A tryptophan, set in a loop just after a cysteine and a proline, is the most distinctive residue of this site on a DUF427 domain-containing protein from Aurantimonadaceae. Facing it is a 72-residue minibinder with three helices. None of the binders here has been made or assayed, and every structure and outcome is computed.

Target sequence: MSDERTAQIRERITIEPAPRTVTATFEGATLARSGKALLLKERGHDPVFYLPKEDVEMALMTPTDRHTTCPWKGEARYWSIRDGEKTADNAVWAYDTPHDGVGEIAGHVAFDRRFVEVAETD

Starting binder: QSEDYRELLERFLAAYEAYQESLASGRANEADEELFVELYLEVDEVVEELRSSDRPLSRDERYFIQQFQLFP

Modelled complex:
Amino acid sequence: MSDERTAQIRERITIEPAPRTVTATFEGATLARSGKALLLKERGHDPVFYLPKEDVEMALMTPTDRHTTCPWKGEARYWSIRDGEKTADNAVWAYDTPHDGVGEIAGHVAFDRRFVEVAETD
Amino acid sequence: QSEDYRELLERFLAAYEAYQESLASGRANEADEELFVELYLEVDEVVEELRSSDRPLSRDERYFIQQFQLFP
């Protein structure tokens, strides 16, 4: 069954290095700038950039109790952003123990584009 | 048509909540997981069909897609 699940994951999801530097900005403040971002494409979803936690200002983020489950990627855990009085609840997520078929996103976070501008830069 | 999307979304969210509750209680439940995955796949297939459509999407169809995309 794990081999069959891995095949389903690889059929639905592709992960590749992002071609350019990716920045994440929250209300004028830079949250991240990374030349090592991954671009995840998934059936039924818009593409998502995953940035290594080492390139992210995690000090502006507070863990929350929100968890969601994706059958393909695993369980997501969340943070809220707080920059002074500016906040965005559950705007950052990670798959800390992703399924084998998407193991590359371990150690990375992604951003909710309703609150965070995620852009490619040169 | 709009009632069909609403009903499917409600079933998916209910299955998700049931599965999450079983995980949180430490009482692993294969039936809850199987139902969640089955409905996730059904929703995913509908979303893929809607997103590949050449026609304008209705308000309910756009809402359906948006709700699924909250599950990254």

At the outset, the binder's first helix lays Y16 and Q20 against the target strand H67–T69. Its second helix brings F36, V37, Y40 and L41 to target P71 and W72, then runs past the target's R43–D46 loop. Binder F68 and F71 meet target H45, and the terminal P72 reaches target W93 and Y95. This design serves as the current lead until a candidate outranks it.

The first candidate combines L41W in the second helix with P72E at the C-terminus, and in the prediction the pair seems to hurt badly. In the lead, L41 rests on target W72, while P72 lies against target W93 and hydrogen-bonds through its backbone to target Y95. The mutant cannot be placed reliably on the target, so neither mutation can be singled out. Both are dropped.

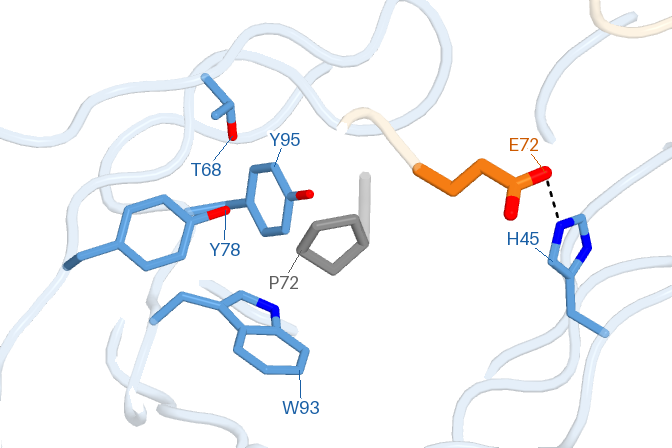
P72E near target H45, T68, Y78, W93 and Y95, with the old side chain gray, the new one orange and target residues blue. These views use one predicted model apiece and draw its polar contacts as dashes; only those that persist from model to model count as bonds in the text.

For L70E, in the third helix, the predicted call is little change in binding. The leucine only grazes target R66, Y78 and R114, whereas the glutamate forms a salt bridge with that last arginine. Such a charge pair may do little more than repay the cost of shedding water. The leucine stays.

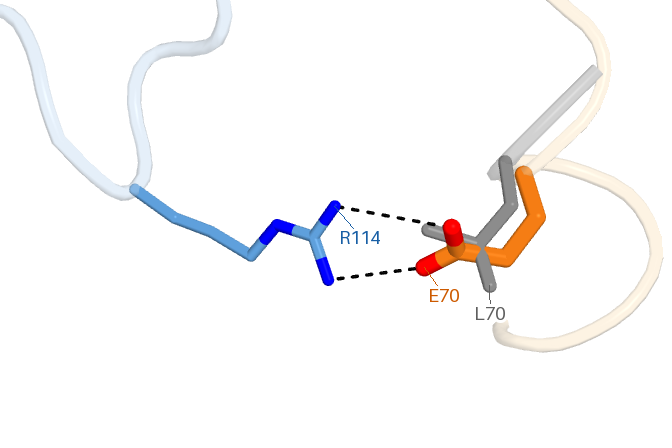
L70E beside target R114.

Per the model, E48A in the second helix probably leaves recognition of the target intact. The glutamate leans on target R43, and the alanine merely brushes target G44. Binder E45 picks up a salt bridge to target R43, which may compensate. The mutation is not kept.

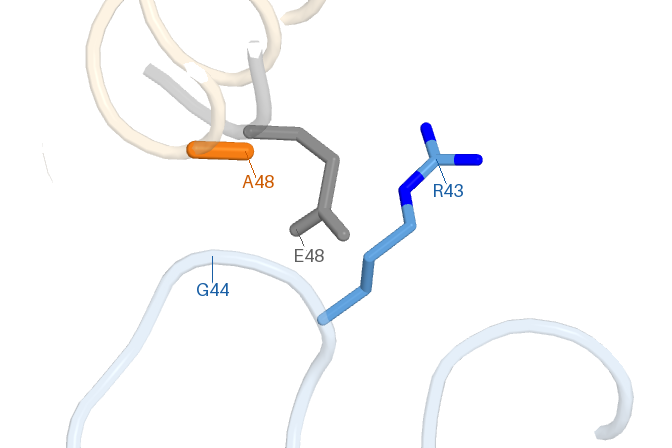
E48A with target R43 and G44.

The L23M change in the first helix seems to do next to nothing for predicted binding. Methionine settles against target T69, which leucine hardly reaches, but the closer contact apparently adds little. The starting design remains the current lead.

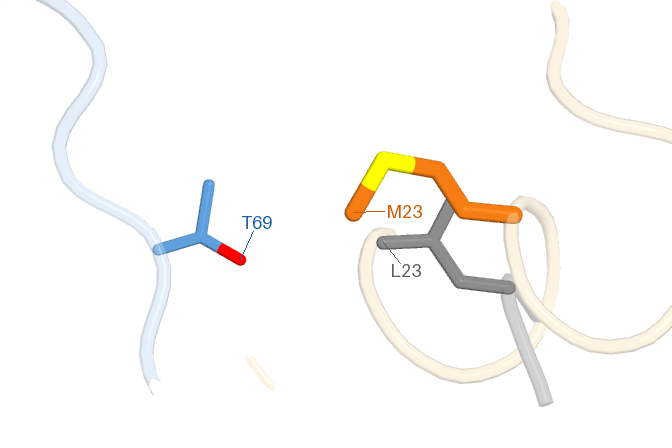
L23M next to target T69.

With Y40W, midway along the second helix, the prediction is enhanced binding. Tyrosine covers target P71 and W72, and tryptophan keeps both while extending to target H45 and C70. The larger ring plausibly fills the space between the two target loops more completely. Binder E48, R51 and Q69 also gain hydrogen bonds to the backbone of target G44. This candidate becomes the current lead.

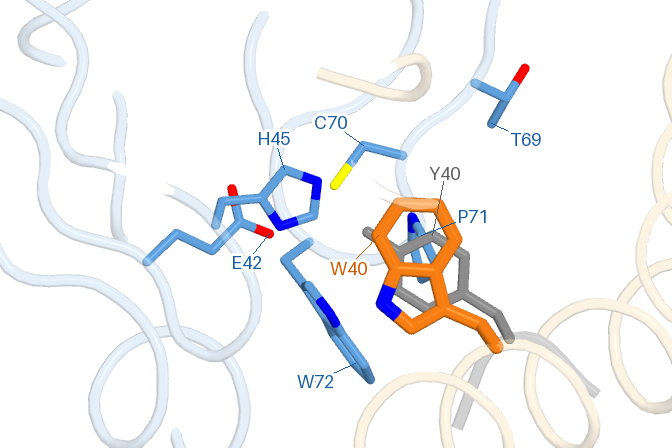
Y40W among target H45, C70, P71 and W72.

According to the model, D44W, one turn further along, probably impairs recognition. The aspartate forms salt bridges with target R12 and R43. Tryptophan trades them for packing and hydrogen bonds at target R43 and H45, while binder F68 and Q69 lose contacts with the same loop. Its bulk may be crowding out its neighbours, and it is discarded.

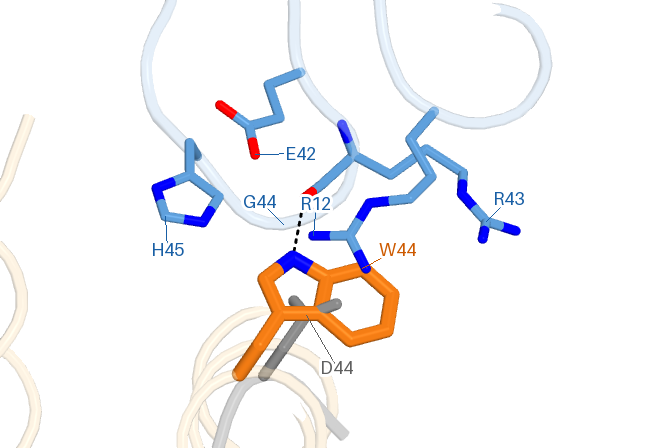
D44W with target R12, R43, G44 and H45.

The paired F36E and R51V changes, both in the second helix, seem to hurt predicted binding severely. F36 lies across target T69 and P71, whereas glutamate only skims the threonine. R51 pairs with target D46 and hydrogen-bonds to the backbone of target G44, while valine makes no lasting contact. A charge facing nonpolar surface and a lost polar link are both plausible costs, and this candidate cannot separate them. Neither mutation is retained.

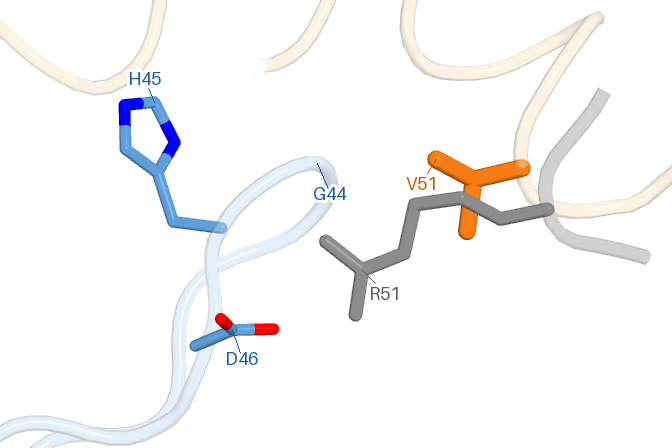
R51V opposite target G44, H45 and D46.

For Q20P and L23V in the first helix, with E33N in the second, the predicted call is reduced binding. Proline gives up the hydrogen bond from Q20 to target T69, and asparagine loses the salt bridge from E33 to target R5, although valine makes fuller contact with target T69 than leucine does. Proline may also distort the helix, since it lacks a backbone amide hydrogen. The blame cannot be divided, and the current lead stands.

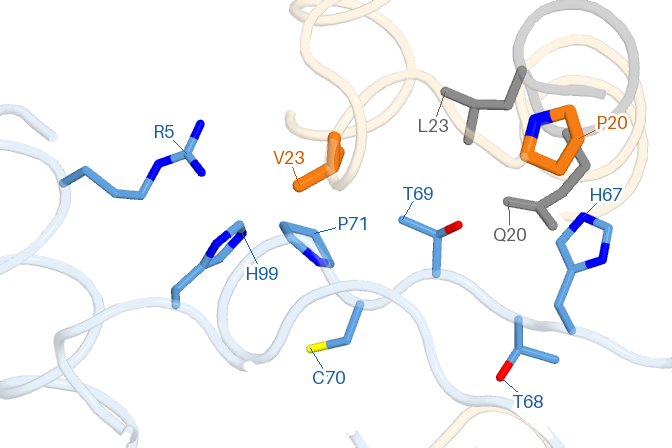
Q20P and L23V near target H67, T68, T69 and P71.

Per the model, Q20N alone probably enhances recognition of the target. The shorter amide loses the hydrogen bond to target T69 and only just reaches that residue and target H67, so the local contacts do not explain the gain. Elsewhere, the backbone of binder F68 bonds to target H45 and binder L70 meets target R114, suggesting a small shift in how the binder sits. Q20N joins Y40W in the current lead.

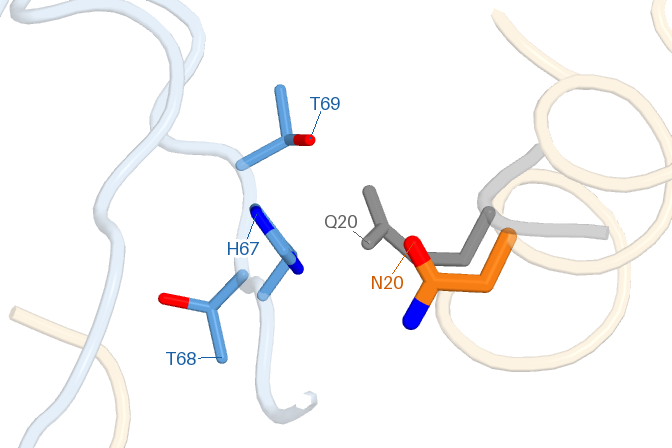
Q20N alongside target H67, T68 and T69.

Together, L41I in the second helix and Q66E in the third seem to help predicted binding. Isoleucine preserves the leucine's contact with target W72 and adds one with target R12, while binder N20 gains a hydrogen bond to the backbone of target T69. Binder position 66 makes no persistent contact in either form. The isoleucine's shape offers the more visible explanation, but an effect of the added charge is not excluded. Both are carried forward.

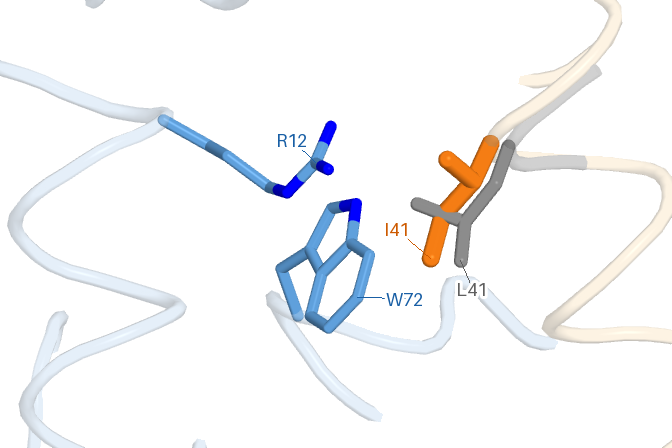
L41I with target R12 and W72.

With F68L, in the third helix, the prediction is weaker binding. The phenylalanine lies against target G44 and H45, and its backbone hydrogen-bonds to the histidine. Leucine keeps none of this. Hydrophobicity alone appears insufficient here, perhaps because a flat ring has the reach and shape to cover the backbone around a glycine. F68 is retained.

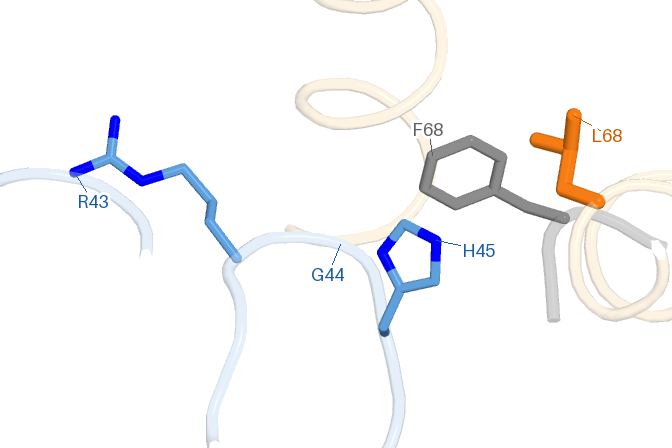
F68L beside target R43, G44 and H45.

In the model, L23A and A24P in the first helix, combined with R51K, probably impair recognition. Alanine loses the leucine's contact with target T69, and proline makes only glancing contact with target H67. Lysine preserves the salt bridge to target D46 and bonds to the backbone of target H45. With that charge pair intact, a disturbed first helix is a reasonable but unproven suspect. All three are set aside.

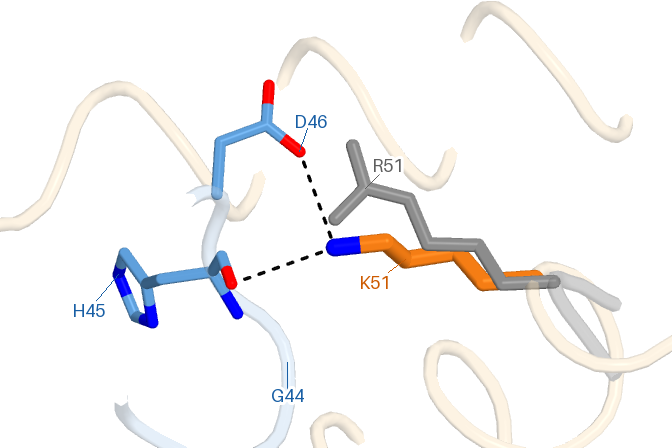
R51K facing target G44, H45 and D46.

The combination of Y16E, F36Y and E48A, spanning the first two helices, seems to hurt greatly in the prediction. Binder position 16 exchanges ring packing against target T68 for a salt bridge with target R66. Y36 hydrogen-bonds to the backbone of target T69 but lacks the phenylalanine's contact with target P71. A48 still touches target R43, without the glutamate's bond to target G44. Since E48A alone is neutral in the starting design, suspicion falls mainly on the two aromatic positions. The current lead is unchanged.

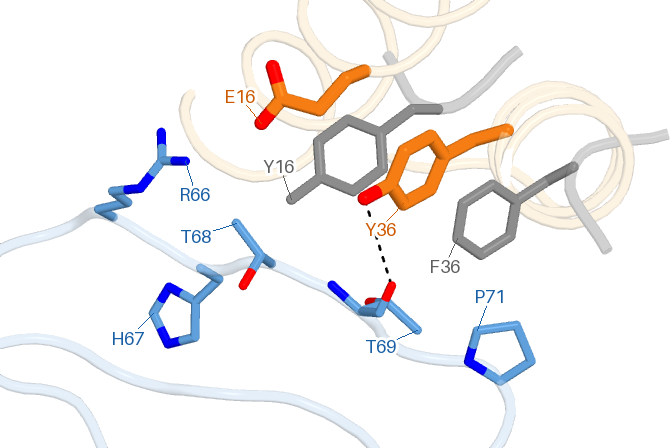
F36Y and Y16E with target R66, T68, T69 and P71.

For E7R, D44A and Q69N, one in each helix, the predicted call is improved binding. Binder position 7 does not engage the target before or after. Alanine surrenders the aspartate's salt bridge to target R12, and asparagine loses the glutamine's hydrogen bonds to the backbone of target G44 and D46. Meanwhile, binder Y16 gains packing and a hydrogen bond at target T69, and binder V37 moves from target P71 to W72. Smaller side chains may let the helices settle differently, which would fit the poor showing of D44W, but no single mutation can be credited. All three enter the current lead.

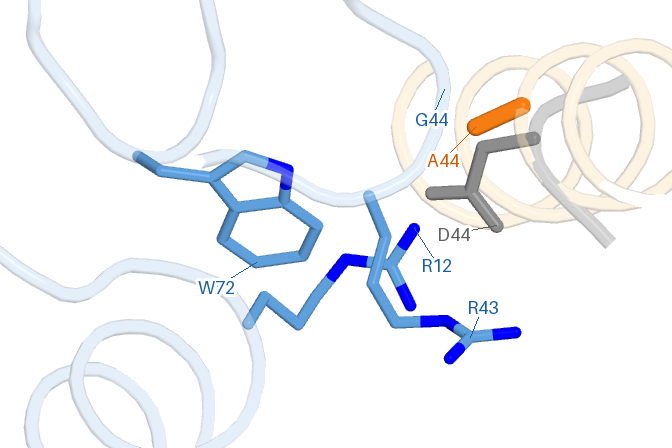
D44A amid target R12, R43, G44 and W72.

Per the model, E49R in the second helix and Y63R in the third probably leave recognition much as it is. Neither position holds a stable contact with the target, whichever residue occupies it. Binder E45 loses salt bridges to target R12 and R43 without evident cost, suggesting that they contribute little. The arginines are not adopted.

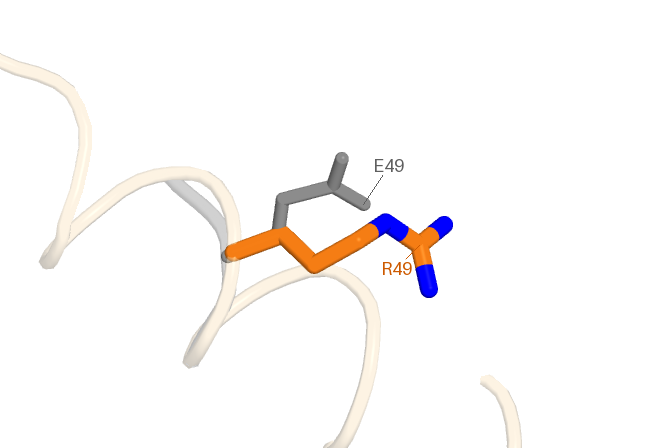
E49R, with no target residue near enough to be drawn.

The V37I change in the second helix seems to make no real difference to computed binding. Valine touches target W72, and isoleucine, one carbon larger, also reaches target P71. Binder F36 and W40 already cover that proline, which may leave little to gain. The valine stays.

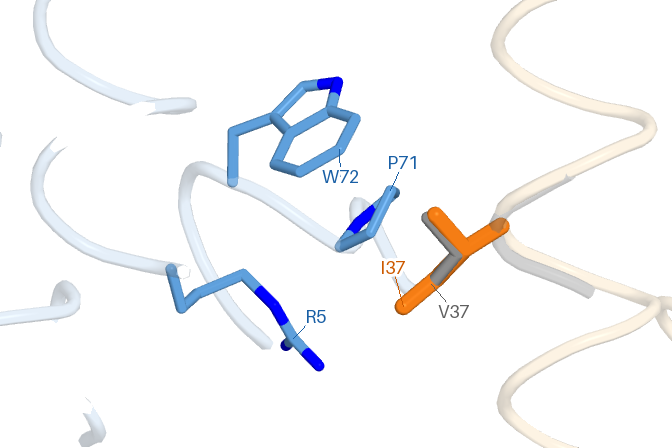
V37I near target R5, P71 and W72.

With the reversion N20Q, plus E30P and R51Q in the second helix, the prediction is essentially unchanged binding. Either amide at binder position 20 now hydrogen-bonds to target T69, and position 30 stays off the interface. Q51 replaces the arginine's salt bridge and backbone bonds with a hydrogen bond to target D46. A positive charge there thus appears dispensable, and the earlier advantage of asparagine may depend on context, although opposing effects could be cancelling. The current lead is kept.

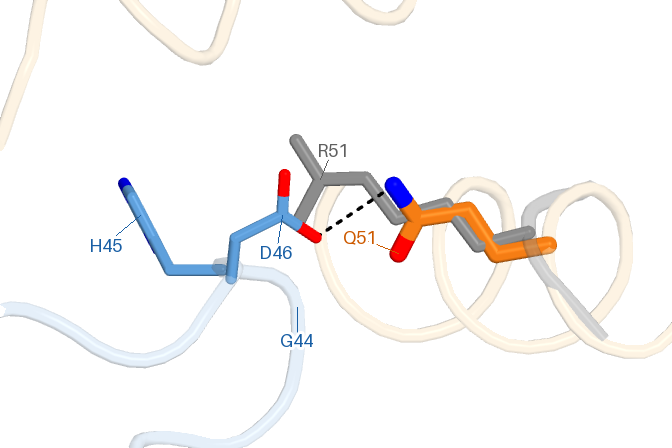
R51Q with target G44, H45 and D46.

According to the model, I41Y in the second helix probably impairs recognition of the target. Isoleucine sits against target W72, whereas tyrosine lies against target R12 instead. A large ring seems poorly suited to the space beside the tryptophan, a reading consistent with the earlier candidate containing L41W. The isoleucine is retained.

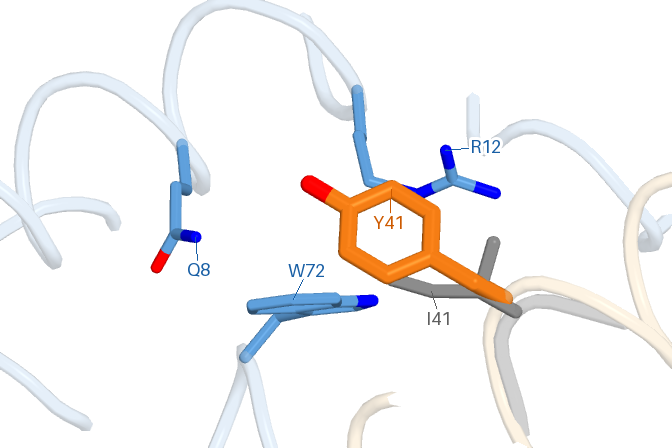
I41Y among target Q8, R12 and W72.

The best design overall carries E7R, Q20N, Y40W, L41I, D44A, Q66E and Q69N. It is predicted to bind far better than the starting design, and its interface is modelled with confidence.

Final binder: QSEDYRRLLERFLAAYEAYNESLASGRANEADEELFVELWIEVAEVVEELRSSDRPLSRDERYFIEQFNLFP

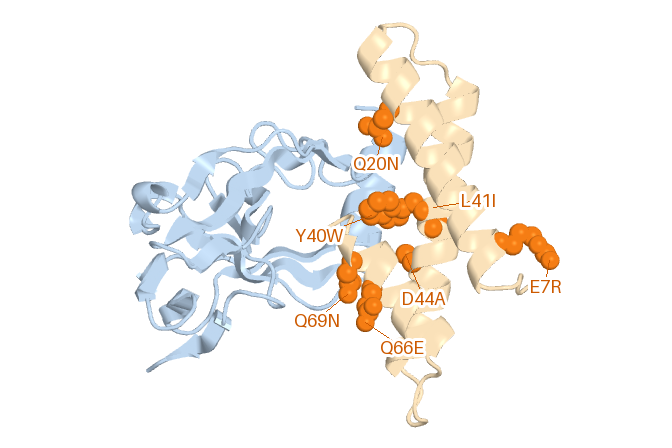
The whole final complex, with the target pale blue, the binder pale orange and side chains that differ from the start as orange spheres.

The predictions favor a binder that fits nonpolar side chains around target P71 and W72. Tryptophan at binder position 40 is central, spanning from that loop to target H45. Around it belong a compact aliphatic residue such as isoleucine at 41, valine or isoleucine at 37, and phenylalanine at 68 against target G44 and H45. Binder Y16, F36 and P72, which cover the target's T68, T69, P71 and W93 between them, also look worth preserving, though that evidence comes only from combined mutations.

The binder's polar positions allow more latitude. The predictions favor an amide at 20, preferably asparagine, near target T69, and a hydrogen-bond donor at 51 for target D46, while a small residue is accommodated at 44. They disfavor bulky rings at 41 and 44, leucine at 68 and, less certainly, prolines in the first helix or glutamates in place of interface aromatics. Although the site is rich in arginine, no candidate that puts a new glutamate against one improves predicted binding, so a close nonpolar fit appears to be the better priority.